Student: The target is a TlpA family protein disulfide reductase from Actinomycetes, possibly just one domain of it: MLSGCATTESDPGEGVEAGYVSGDGSIETWAPADRGEPVELAGTTYEDDQVDLTDWRGDVVVVNFWYAACPPCRAEAPDLAAVAEDYTDEGVHLLGVNHTDDAGTALAFERSFDVPYPSLNDTDAEGVAAMQGVVPLRAMPSTVVLDTEGRVSGRIIGQVQPATLRALIDDTLAEAA

The starting design is a 63-residue minibinder: SLYEKYFPPFNKKEIFELILEFFKDEGLEVTDNLKKQIQELTPEERKMFFEGEFIEWLKKKEQ

The two are predicted to dock like this:
Amino acid sequence: MLSGCATTESDPGEGVEAGYVSGDGSIETWAPADRGEPVELAGTTYEDDQVDLTDWRGDVVVVNFWYAACPPCRAEAPDLAAVAEDYTDEGVHLLGVNHTDDAGTALAFERSFDVPYPSLNDTDAEGVAAMQGVVPLRAMPSTVVLDTEGRVSGRIIGQVQPATLRALIDDTLAEAA
Amino acid sequence: SLYEKYFPPFNKKEIFELILEFFKDEGLEVTDNLKKQIQELTPEERKMFFEGEFIEWLKKKEQ
């Protein structure tokens, strides 16, 4: 089946089409036929809950790489919280991945910004390794969208523009409809 | 420069200690990992922090 997305015109930073690369390379999307293997990632959140991405197959997953002292991470946090709230019960999960901060620091950040989704305490950097080849090793913040099969449908390097992330989520959701 | 206006002649250690106070006031636990992350900020990230949250915090602290 052809992708359900017809080519549409958009400005850089407003939204993305599958198979698109922005001019500065910060935004990239992949058509379903070009996506790699499903991402495998499991771990413990800072709240001591277990998360395994395979439990979320069938839903879209947004993975955000961050750390508490990161100024652009702090700048985008309210926007990510708003996006997460807008997609409550829409078959979308948001998950942070933080490989450097201790739980006290990470939980304080989450409280300070009213973050409504959990983050993995990724001390062994398995989340970073799982995204190797998709995001540069130390590109923070970075945001990756996984389709309903767990494959990377798009990524955003640097501070998220919420309109861009919403468009990517919506396009990815539409593929499964 | 903006730095000279808002960061009078503090030495590098004094500036770093003020940054730690900022994060403590924000509720973050000041750990060795947090200190390392602050030290590893890029020049662009440091500029963004200094010109945004930090300078506003410093103005309030001086009142």

Where does it sit?

Tutor: Its site includes the target's loop residues Y67, A69 and T100, and helical residues P71, P72, R74, T105 and A108. Structures and outcomes are all computed, with each effect judged by a prediction model's score and nothing measured in a lab.

Student: What does L28Y do to the binder?

Tutor: It ranks worse. L28, in a loop, rests against the target's T105 and A108. With tyrosine the binder cannot be placed confidently, perhaps because the ring is too bulky there.

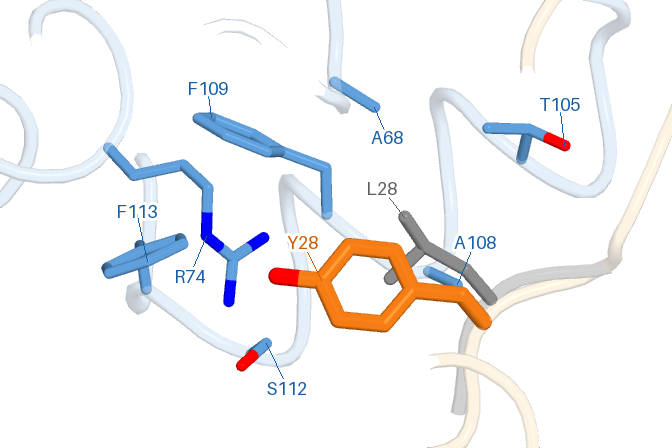
L28Y overlaid on the earlier pose near T105 and A108, with the old side chain gray, the new one orange and target residues blue. Dashes in these pictures mark polar contacts in a single prediction; the discussion ignores those that don't recur across predictions.

Student: And Q37L, in helix 3?

Tutor: That is predicted to be deleterious. Glutamine lies against the target's Y67, while leucine yields no reliable pose. Leucine gives up hydrogen bonding, so this spot may prefer some polarity.

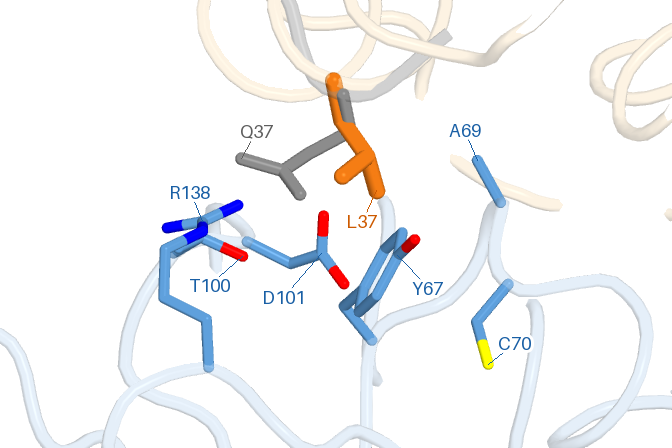
Q37L overlaid on the earlier pose, near target Y67 and T100.

Student: What about Q37R?

Tutor: It ranks far lower, and the placement is again uncertain. Polarity alone seems insufficient: a long, positive side chain may fit poorly beside Y67, with the target's R138 nearby.

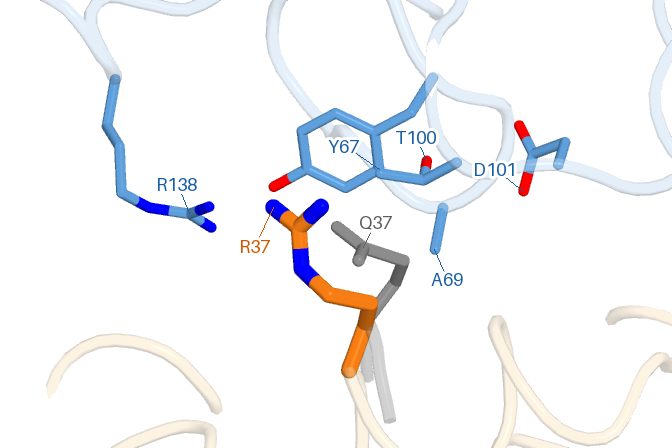
Q37R overlaid on the earlier pose, near target Y67, D101 and R138.

Student: How does F22Y fare, in helix 2?

Tutor: It is inferior by the score. F22 only grazes the target's R74, yet adding a hydroxyl leaves the complex poorly defined. So faint a contact does not explain the loss.

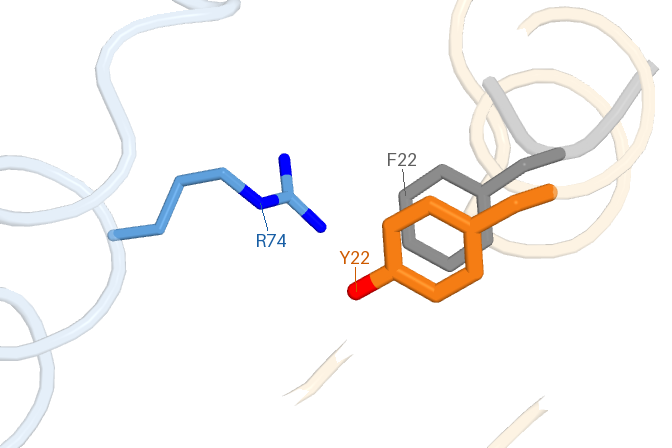
F22Y beside target R74.

Student: What happens with F49W, in helix 4?

Tutor: It is expected to hurt badly. F49 lies against the target's P71, and aromatic rings pair well with proline. Tryptophan gives no dependable pose, suggesting its larger ring doesn't fit.

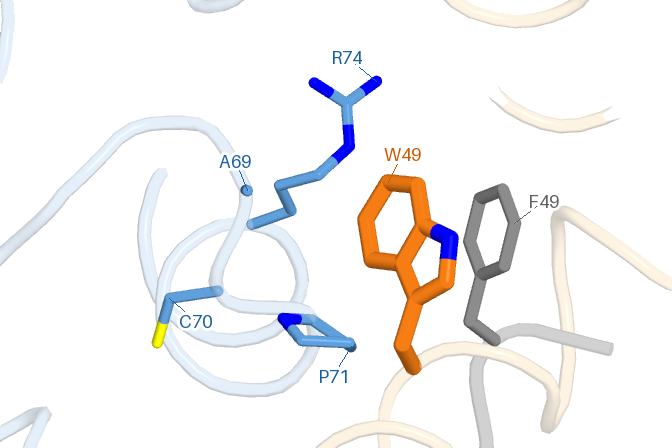
F49W with target A69, P71 and R74.

Student: And L41N, in the loop after helix 3?

Tutor: That is predicted to be neutral. Asparagine meets the target's P71 as leucine does, and the binder's E45 picks up target P72. Leucine's greasiness appears dispensable. The starting design remains the current lead.

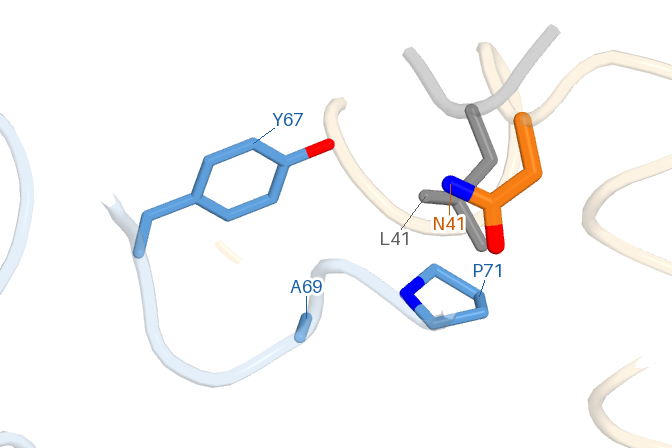
L41N with target Y67, A69 and P71.

Student: What does F49R do?

Tutor: It ranks far worse, with no trustworthy arrangement to replace the ring's contact with P71. A charge probably suits that nonpolar surface poorly. Taken with tryptophan, this suggests both size and chemistry matter.

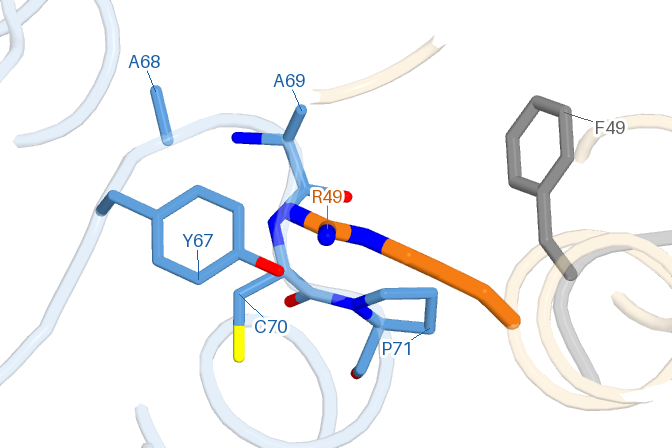
F49R overlaid on the earlier pose, near target A69, C70 and P71.

Student: How about E53F, also in helix 4?

Tutor: It is far inferior by the score. E53 lies along the target's R74 and forms a salt bridge with it. Phenylalanine cannot pair with that charge, which may be why the placement becomes doubtful.

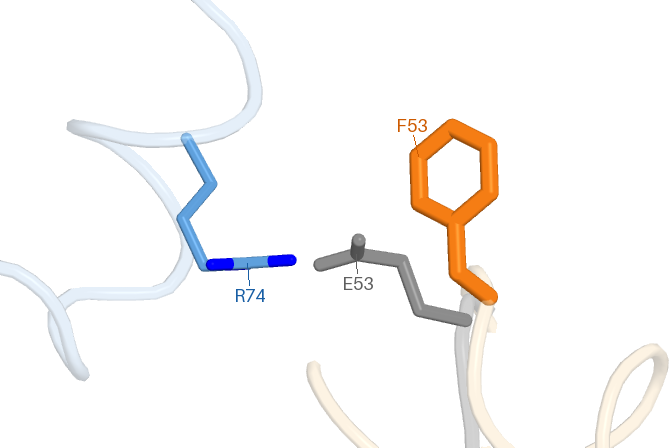
E53F overlaid on the earlier pose, beside target R74.

Student: And F22I?

Tutor: It ranks much lower, and the light touch on R74 gives way to an uncertain pose. As tyrosine also loses, phenylalanine's particular shape may support the binder's own fold, though the contacts cannot establish that.

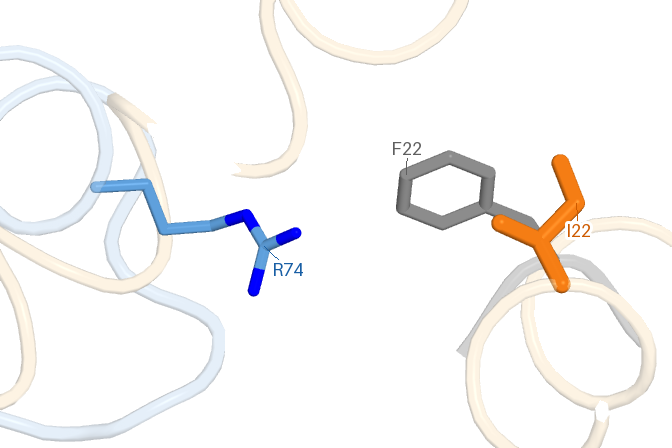
F22I overlaid on the earlier pose, beside target R74.

Student: What about the loop substitution E29R?

Tutor: It is expected to hurt. E29 merely brushes the target's T105, and arginine leaves the docking unresolved. Charge reversal might disturb the loop, but the contacts offer no explanation.

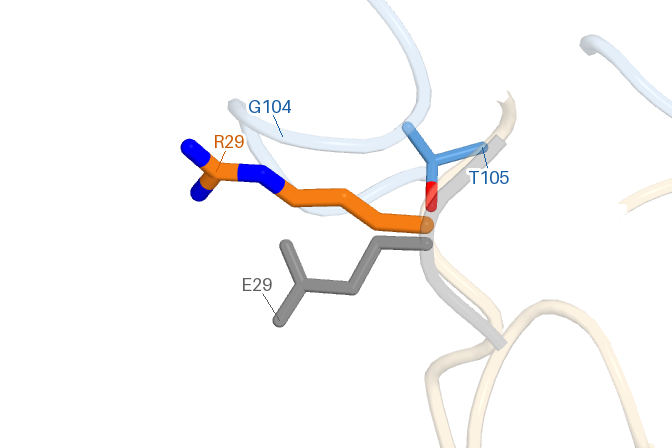
E29R overlaid on the earlier pose, near target G104 and T105.

Student: How does F23Y do, in helix 2?

Tutor: It is predicted to be strongly deleterious. F23 nestles against the target's A69 and R74, whereas tyrosine has no convincing placement. Its hydroxyl may find neither room nor a hydrogen-bond partner.

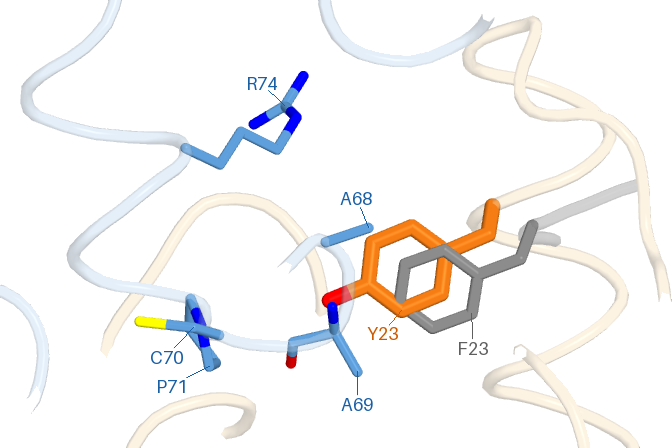
F23Y with target A69, P71 and R74.

Student: And M48A, in helix 4?

Tutor: It ranks lower. Methionine's flexible, nonpolar chain covers the target's P71 and P72. Alanine is probably too short to do so, and the model cannot settle on a pose.

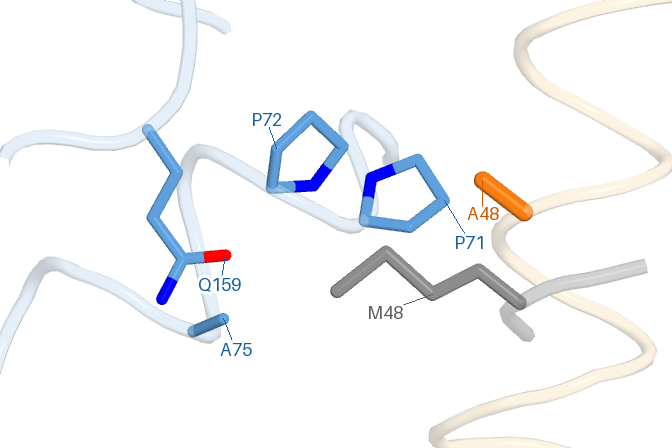
M48A with target P71, P72 and A75.

Student: What comes of E26H, in helix 2?

Tutor: This mutant ranks worse. E26 makes the other salt bridge to the target's R74, and with histidine the complex is uncertain. Together with E53F, that suggests the arginine favors having both acidic partners.

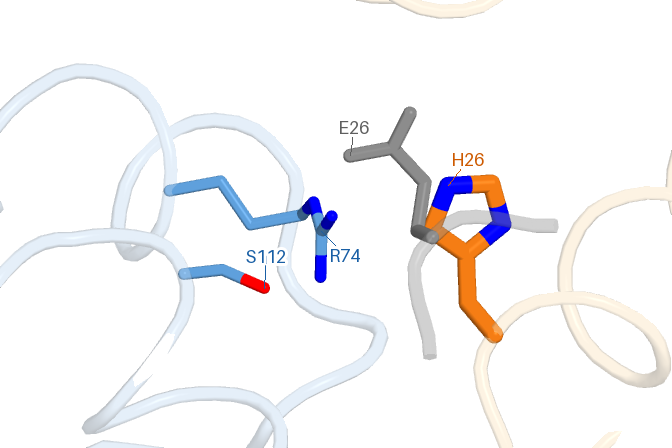
E26H with target R74 and S112.

Student: What about Q37H?

Tutor: It ranks better and becomes the current lead. Histidine keeps glutamine's contact with the target's Y67 and also reaches T100, touching it and hydrogen bonding to it. A compact polar ring may offer a combination of packing and polarity that leucine and arginine lack.

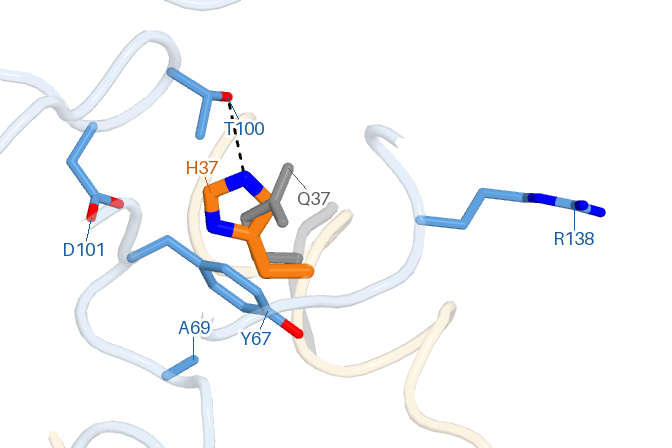
Q37H with target Y67, A69 and T100.

Student: And L41Y on that background?

Tutor: It is predicted to be beneficial, so the current lead is now Q37H/L41Y. Tyrosine retains leucine's contact with the target's P71 and adds a hydrogen bond to the backbone of A69. Elsewhere, the binder's E26 gains contact with target S112. The ring, the hydroxyl or both could be responsible.

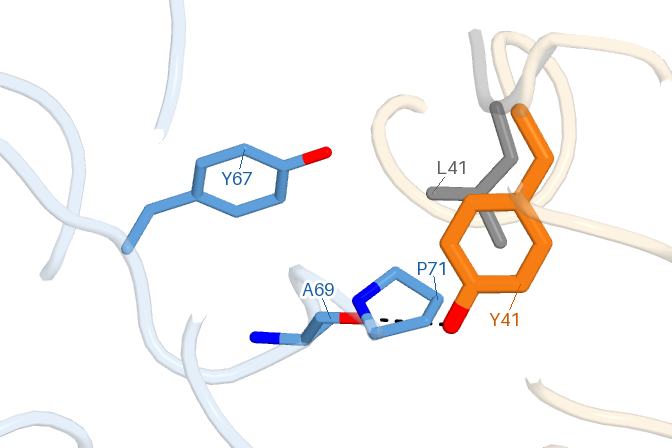
L41Y with target Y67, A69 and P71.

Student: What does L28E do to it?

Tutor: It is expected to hurt greatly. In the current lead, L28 leans on the target's T105, while glutamate leaves no credible pose. Pressing a charge into a spot that holds a hydrocarbon is probably costly.

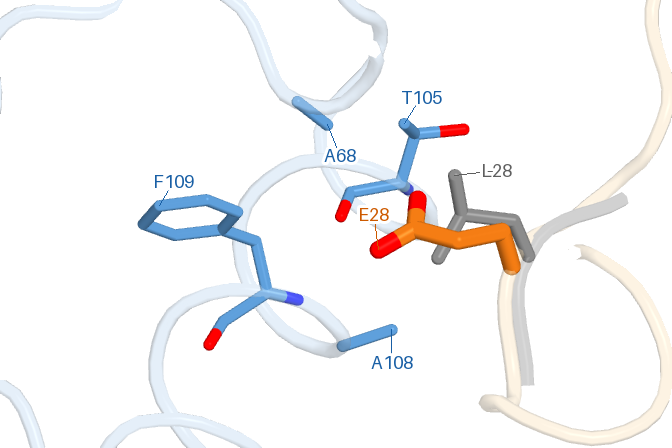
L28E overlaid on the earlier pose, near target T105, A108 and F109.

Student: How does Y41F compare?

Tutor: It ranks about the same, and the current lead keeps tyrosine. Phenylalanine loses the hydrogen bond but lies against the target's A69 and P71, while the binder's E26 loses target S112. Neither lost contact seems essential. Since asparagine only matches leucine, the aromatic ring is the likely source of the gain.

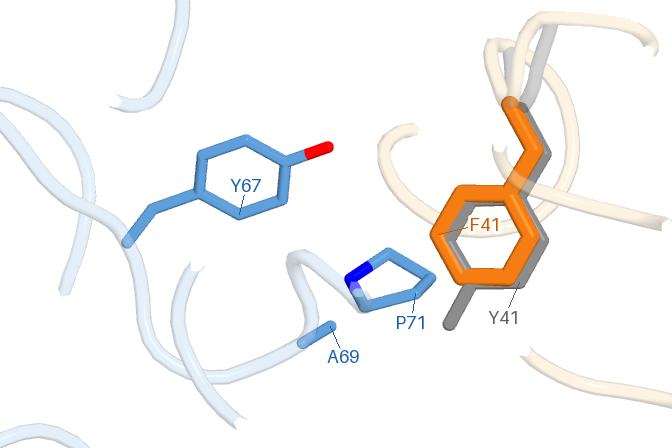
Y41F with target Y67, A69 and P71.

Student: And L28I?

Tutor: It is superior by the score and is carried forward. Isoleucine meets the target's T105 as leucine does, and the binder's F22 now sits properly against target R74. Its different branching may adjust the loop without tyrosine's bulk or glutamate's charge, though the local contact alone doesn't explain the gain.

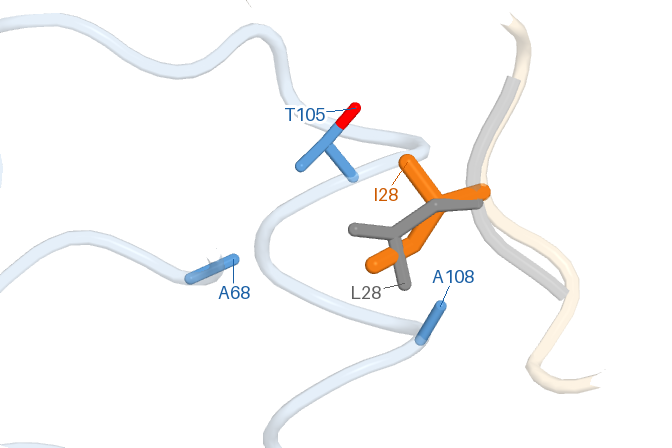
L28I with target A68, T105 and A108.

Student: Which design is best overall?

Tutor: L28I/Q37H/L41Y, which ranks far higher than the start and has a confidently predicted interface: SLYEKYFPPFNKKEIFELILEFFKDEGIEVTDNLKKHIQEYTPEERKMFFEGEFIEWLKKKEQ

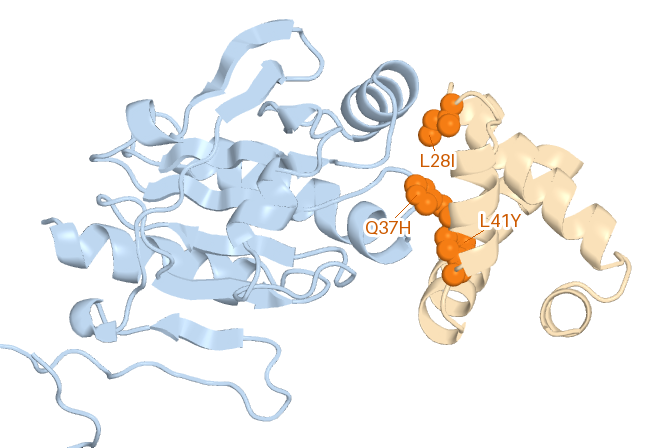
The final complex, with the target pale blue, the binder pale orange and the side chains that differ from the start as orange spheres.

Student: So what does this target want from a binder?

Tutor: The predictions favor nonpolar cover for the target's A69, P71 and P72, supplied by the binder's F23, M48, F49 and an aromatic ring at 41, either tyrosine or phenylalanine. They favor two acids, E26 and E53, around target R74, with F22 and F23 alongside.

At binder position 37 they prefer histidine, which in the final model lies against target Y67 and A69. Its hydrogen bond to T100 is absent there, so that bond may not be what matters. At 28 they prefer a medium-sized aliphatic residue, ideally isoleucine, against target T105. The binder's N33 also hydrogen bonds to the backbone of target T100, and its E45 touches P71, but neither is tested by substitution.

The predictions argue against replacing either acid at R74, shortening M48 to alanine, or altering the phenylalanines at 22, 23 and 49, even to related aromatics. They also disfavor tyrosine or glutamate at 28, leucine at 37, and arginine at 29, 37 or 49.